Designing a minibinder against the NagC repressor

The target was NagC, an N-acetylglucosamine-6-phosphate-responsive transcriptional repressor from Gammaproteobacteria. The sequence used may represent a single domain of the protein.

Target sequence: MTARSKTICKAANKGDALACEVIEYVGRHLGKTIAIAINLFNPQKIVVAGEIVEAEKVLLPAIEGCINAQALKAFRKNLPVVRSTLDHRSAIGAFALVKRAMLNGTLLQRLLES

The site combined a largely nonpolar helical surface with the edge of a beta strand. The starting binder, 71 residues long, laid two helices against the target and paired a short strand with that edge.

Starting binder: SEEELSEEERERLIELLELAAELLEEFPGDIEIYPPGGNGEDDEEAMKVYKAAAERDVREIREEAKAVKKH

A model of the two together, with the target as the first chain:
């Protein structure tokens, strides 16, 4: 995670013009790429996760706009595009790795000694 | 009117493109694509295609930013 990504998302949520433009631009590119994946694989669900989801009010409409324009109607018709309901699905795996290292103490000592 | 970008507009466009590339470079791990009839896990093949396309987009955006800087 980067501090810059978090800052941009917060600014977009407060209506900052540049931040909104960045998030909309990103959303259009993601939506085009997602539409390609929809047309190739006919998926049953798309989940958007990570810190960029904090700007969902700007991000998701841009993504959905591209899906509506570029994905085959039959594949997108009942396709939910949702934010993750878990804190972080990939972070659950990372948390397990950190928990294991903390239980034997090696990761924390290496961070403190570096 | 003029179709050329002012220096301020060029700098803003460059900033937008660089920030977008940074976000898109981080983002491939933040989209999950679930196939029909699956067990709720994402589709490795769909994720590979999506990530490759996203990486191409990042490269194209950075090339566009370089082109704007040269003008």
């Amino acid at each position: 995670m980067t501090a810059r990504s978090k800052t941009i998302c917060k600014a977009a949520n407060k209506g900052d013009a540049l931040a909104c433009e960045v998030i909309e631009y990103v959303g259009r590119h993601l939506g085009k790429t997602i539409a390609i994946a929809i047309n190739l694989f006919n998926p049953q669900k798309i989940v958007v996760a990570g810190e960029i989801v904090e700007a969902e009010k700007v991000l998701l409409p841009a993504i959905e706009g591209c899906i509506n324009a570029q994905a085959l109607k039959a594949f997108r018709k009942n396709l939910p595009v949702v934010r993750s309901t878990l804190d972080h699905r990939s972070a659950i795996g990372a948390f397990a790795l950190v928990k294991r290292a903390m239980l034997n103490g090696t990761l924390l000592q290496r961070l403190l000694e570096s | 009117s003029e179709e050329e970008l002012s220096e301020e507009e060029r700098e803003r466009l460059i900033e937008l493109l660089e920030l977008a590339a940074e976000l898109l470079e981080e983002f491939p791990g933040d989209i999950e694509i679930y196939p029909p009839g699956g067990n709720g896990e994402d589709d490795e093949e769909a994720m590979k295609v999506y990530k490759a396309a996203a990486e191409r987009d990042v490269r194209e955006i950075r090339e566009e930013a370089k082109a704007v800087k040269k003008h």

All structures and binding outcomes here were computed predictions, with no experimental affinity measurements behind them. In each round, a script made one edit to the parent, meaning the best design up to that point.

1. The edit p.Leu16Asn fell in the binder's first helix, where leucine had rested against target Glu21, Val22 and Tyr25. It was predicted to weaken binding and was dropped. The variant could not be placed on the target with confidence, so its contacts were unknown. A small polar amide was probably a poor substitute for leucine against this mostly nonpolar patch.

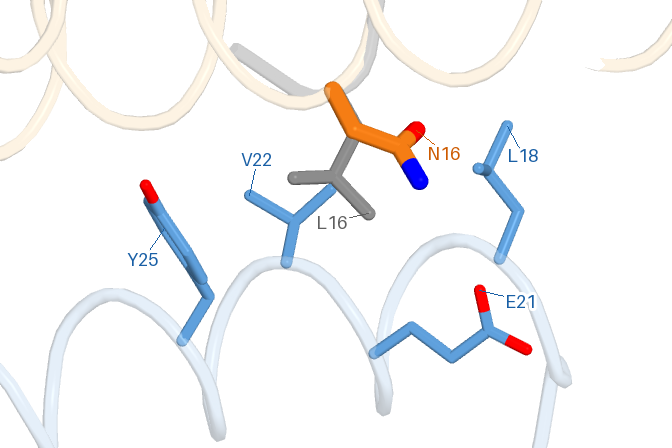
The p.Leu16Asn edit, with the old side chain in gray, the new one in orange, and target Leu18, Glu21, Val22 and Tyr25 in blue. Throughout, dashed lines are the polar contacts of just the one model drawn; some don't hold up in repeat predictions, and the text doesn't count them.

2. Further along that helix, p.Glu26Leu replaced a glutamate that had touched target Thr2 and hydrogen-bonded to both Thr2 and Ser5. The modelled interaction stayed about the same, and the parent was retained. Leucine gave up those bonds and leaned on target Met1. Hydrogen bonds near a protein's surface compete with water, so these may have been worth little.

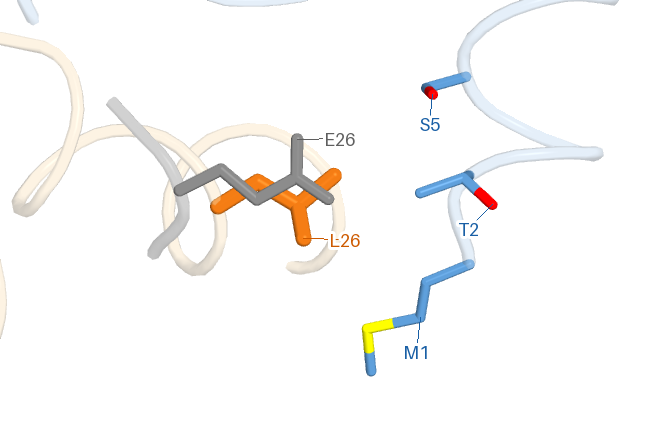
The p.Glu26Leu edit beside target Met1, Thr2 and Ser5.

3. In the binder's strand, p.Ile31Phe changed a residue that had nestled against target Ile34 and Val48. The modelled interaction got weaker, so isoleucine stayed. No reliable bound arrangement emerged. One plausible reading was that the larger, rigid ring did not fit beside the paired strands.

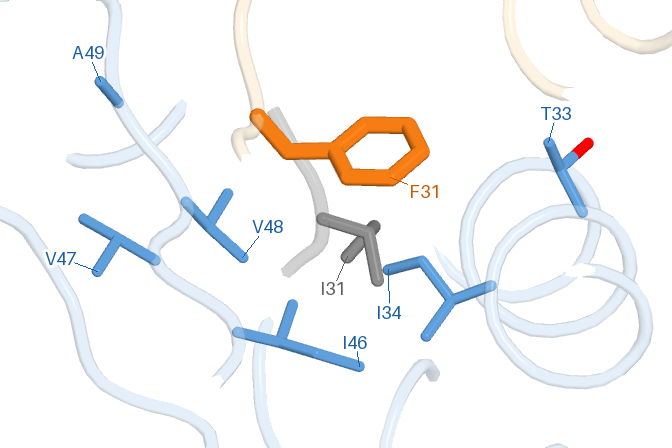
The p.Ile31Phe edit with target Thr33, Ile34, Ile46, Val47, Val48 and Ala49.

4. The edit p.Phe27Tyr added a hydroxyl to a first-helix ring that had contacted target Leu30, Val48 and Ile52. Predicted binding was essentially unchanged, and the edit was not kept. Of those partners, tyrosine retained only Leu30. The contacts did not explain why this reduced packing carried no clear cost.

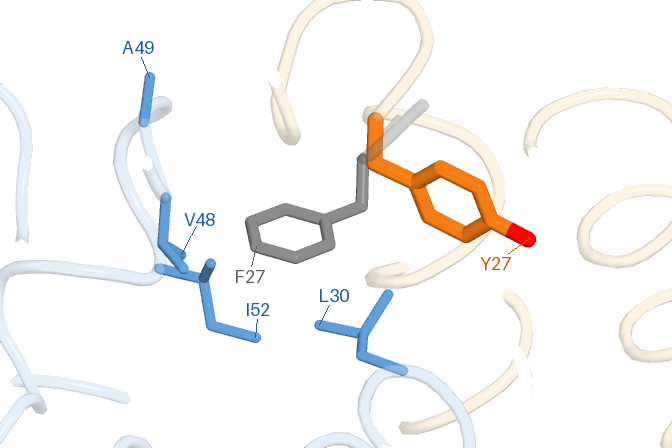
The p.Phe27Tyr edit among target Leu30, Val48, Ala49 and Ile52.

5. In the binder's second helix, p.Ile61Met altered a side chain lying against target Tyr25 and His29. The modelled interaction held about level, leaving the parent in place. Methionine reached the same partners, although binder Leu24 lost touch with target Val26 and His29. Either nonpolar side chain seemed able to cover this spot.

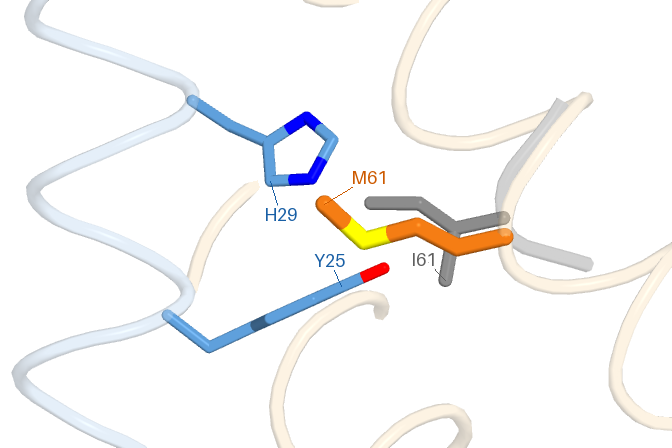
The p.Ile61Met edit next to target Tyr25 and His29.

6. Also in the second helix, p.Tyr50Phe removed the hydroxyl from a ring seated on target Leu30, Thr33 and Ile34. This was predicted to strengthen binding greatly, and the variant became the parent. Phenylalanine kept the same partners, probably without the cost of stripping water from a hydroxyl in mostly nonpolar surroundings. Elsewhere, binder Phe27 gained contact with target Met1, Cys9 and Ile23 while some other contacts lapsed, so repacking may also have contributed.

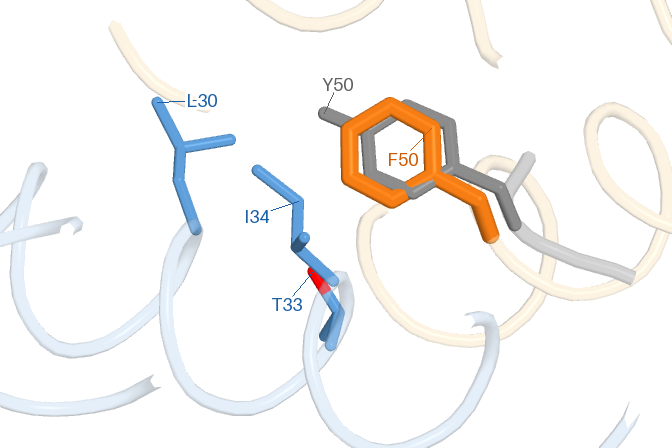
The p.Tyr50Phe edit against target Leu30, Thr33 and Ile34.

7. The strand edit p.Tyr34Asp replaced a tyrosine that had lain across target Lys45 and Val47, its backbone hydrogen-bonded to those of target Gln44 and Lys45. Predicted binding hardly moved, and tyrosine was retained. Aspartate preserved the backbone bonds and the Lys45 contact but lost Val47. New packing nearby may have compensated, as binder Ile31 reached target Ile52 and binder Ile33 reached target Ala37 and Ile46.

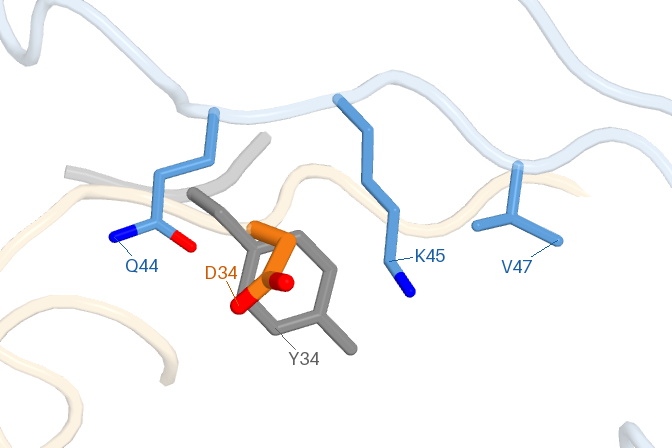
The p.Tyr34Asp edit alongside target Gln44, Lys45 and Val47.

8. Near the end of the first helix, p.Pro28Trp replaced a proline that had sat against target Leu30. The modelled interaction became much weaker, and the edit was discarded. Despite its size, tryptophan only grazed Leu30. Binder Phe50 also lost that target residue, and binder Glu45 parted from target Phe41. The bulky ring, or the loss of proline's backbone constraint, probably disturbed the surrounding fit.

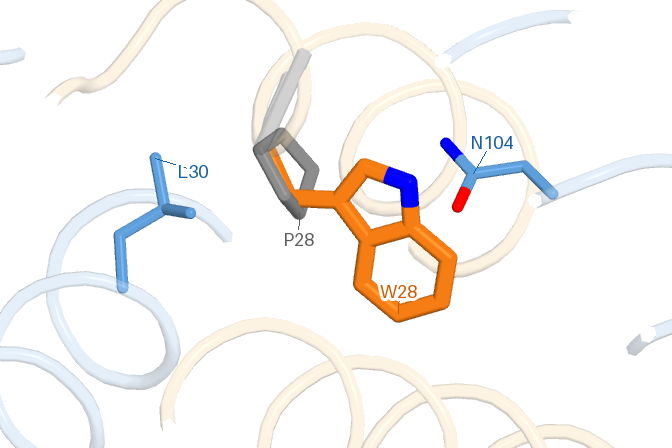
The p.Pro28Trp edit near target Leu30 and Asn104, with the old binder laid onto the new pose.

9. The edit p.Ile33Leu moved the branch point of a strand side chain that had touched target Pro43 in the parent. It was predicted to weaken binding and was set aside. Leucine contacted both Pro43 and Ile46 of the target, but the binder shifted, and its Glu26 lost packing and a backbone-directed hydrogen bond at target Thr2. Isoleucine branches next to the backbone, a shape that suits strands, and may have held the binder in a better position.

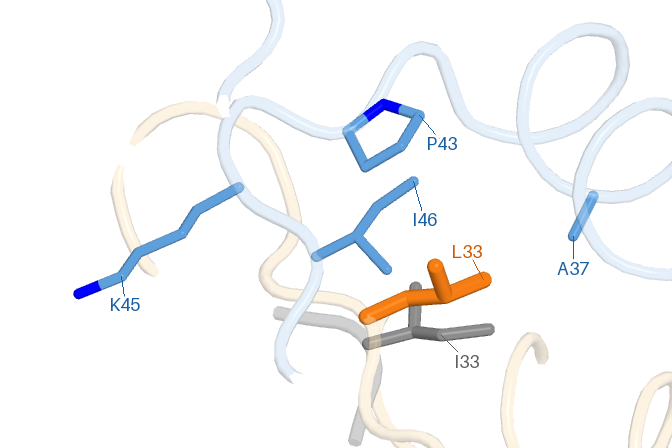
The p.Ile33Leu edit with target Ala37, Pro43, Lys45 and Ile46, the old binder superimposed on the new pose.

10. Early in the first helix, p.Arg12Tyr replaced an arginine that had formed a salt bridge with target Glu21. Predicted binding weakened sharply, so arginine stayed. Tyrosine touched target Leu18 and Glu21 and hydrogen-bonded to the latter, while binder Phe27 lost target Met1, Cys9 and Ile23. A neutral hydrogen bond apparently could not replace the charge pair, though the distant losses may have mattered too.

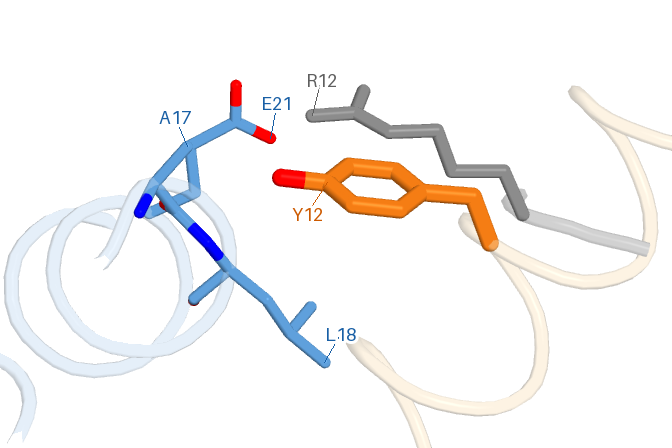
The p.Arg12Tyr edit facing target Ala17, Leu18 and Glu21.

11. The edit p.Leu24Thr shortened a first-helix side chain that had pressed against target His29 and Leu30. The modelled interaction got far weaker, and the parent stood. Threonine merely brushed target Val26, and the binder moved, separating its Leu23 from target Ile8. Being smaller, more polar and less suited to helices, threonine probably left this central patch poorly filled.

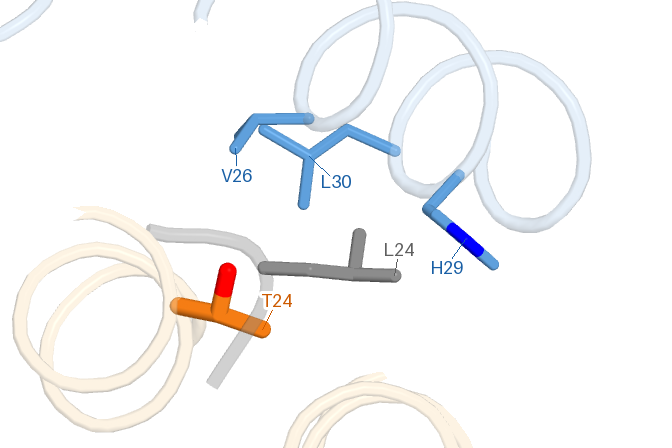
The p.Leu24Thr edit near target Val26, His29 and Leu30.

12. Where the first helix met the strand, p.Asp30Tyr replaced an aspartate that had touched target Ala49 and Ile52 and shared a backbone hydrogen bond with Ala49. The edit was predicted to strengthen binding and joined p.Tyr50Phe in the new parent. Tyrosine kept those interactions, extended over target Met1 and Gly50, and hydrogen-bonded to the Met1 backbone. The gain likely came from covering more surface and removing a charge from beside nonpolar residues.

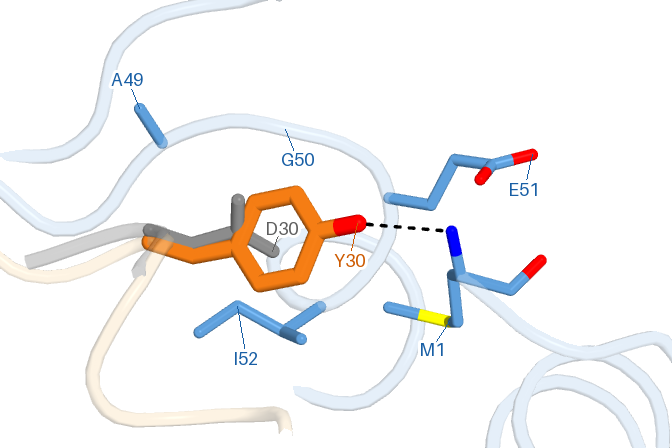
The p.Asp30Tyr edit with target Met1, Ala49, Gly50, Glu51 and Ile52.

13. In the second helix, p.Met47Asn changed a methionine that had made no consistent contact with the target. The modelled interaction was much as before, and the edit was not adopted. Asparagine found no lasting partner either, which probably explained the tolerance despite some packing changes elsewhere.

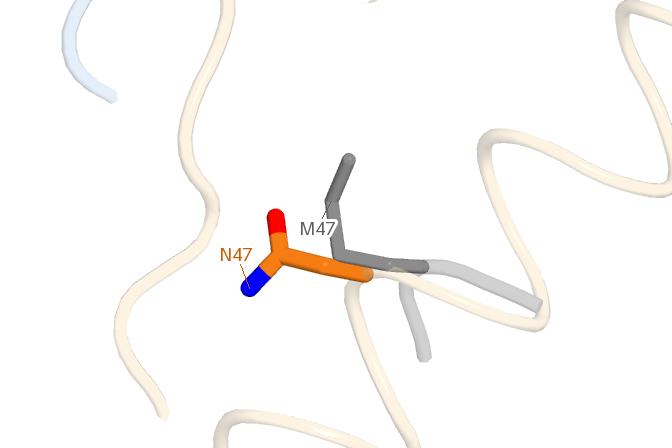
The p.Met47Asn edit, with no target residue near enough to be drawn.

14. This round applied p.Tyr34Asp to the parent now carrying Tyr30. Binder Tyr34 had still covered target Lys45 and Val47, with backbone bonds to target Gln44 and Lys45. The edit was predicted to weaken binding greatly and was rejected. Aspartate kept the backbone bonds and even formed a salt bridge with Lys45, but it lost Val47, and binder Phe27 came away from target Cys9 and Ile23. The parents here and in round 7 differed only at position 30, suggesting that the cost of this edit depended on that residue, although the contacts did not establish how.

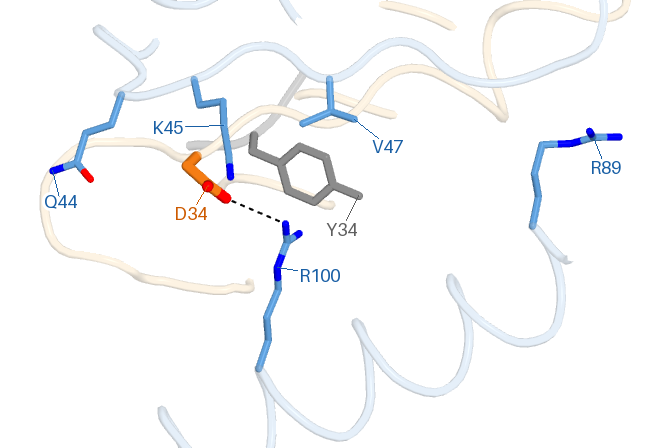
The p.Tyr34Asp edit with target Gln44, Lys45, Val47, Arg89 and Arg100.

15. The strand edit p.Glu32Ser replaced a glutamate that had made a salt bridge with target Arg89 and a backbone hydrogen bond with target Val47. Predicted binding remained about the same, so the parent was kept. Serine lost the salt bridge but preserved the backbone bond, suggesting that strand pairing mattered more here than charge.

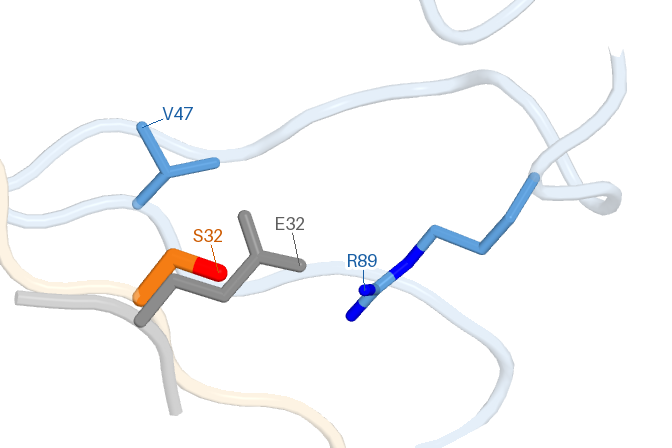
The p.Glu32Ser edit beside target Val47 and Arg89.

16. In the first helix, p.Leu16Ile exchanged leucine, which had contacted target Glu21 and Tyr25 in this parent, for its isomer. The modelled interaction weakened, and leucine was retained. Isoleucine touched target Leu18, Glu21 and Val22 but missed Tyr25. Together with round 1, this suggested that nonpolar character alone was insufficient, and that leucine's reach or its preference for helices also counted.

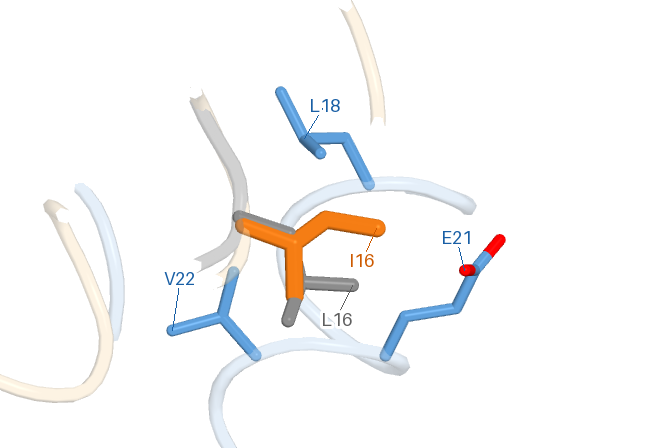
The p.Leu16Ile edit near target Leu18, Glu21 and Val22, with the old binder overlaid on the new pose.

The best design overall came from round 12 and carried p.Asp30Tyr/p.Tyr50Phe. Its predicted binding was far stronger than that of the starting binder, and its interface was modelled with confidence.

Final binder: SEEELSEEERERLIELLELAAELLEEFPGYIEIYPPGGNGEDDEEAMKVFKAAAERDVREIREEAKAVKKH

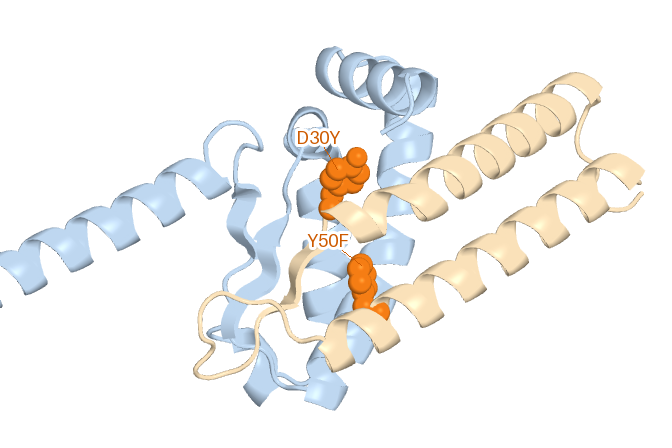
The whole final complex, with the target in pale blue, the binder in pale orange, and side chains that differ from the start as orange spheres.

Against this target, the predictions favored closely fitted nonpolar side chains along the helical surface. Binder Leu16 met target Tyr25, while binder Leu24, Phe27, Pro28 and Phe50 gathered around target Leu30. Binder position 50 did better with a ring lacking a hydroxyl, whereas position 30 benefited from a tyrosine able to pack and hydrogen-bond at target Met1. The binder's strand did best with backbone pairing to the target's edge, isoleucines at 31 and 33, and Tyr34 retained once Tyr30 was present. Among salt bridges, the one from binder Arg12 to target Glu21 appeared worth keeping, while that from binder Glu32 to target Arg89 appeared dispensable.

Binder positions 26, 27, 32, 47 and 61 each tolerated the one substitution tried, without predicted gain. The predictions argued against bulky rings at 28 and 31, small polar residues at 16 and 24, trading the positive charge at 12 for tyrosine, and treating leucine and isoleucine as interchangeable at 16 and 33.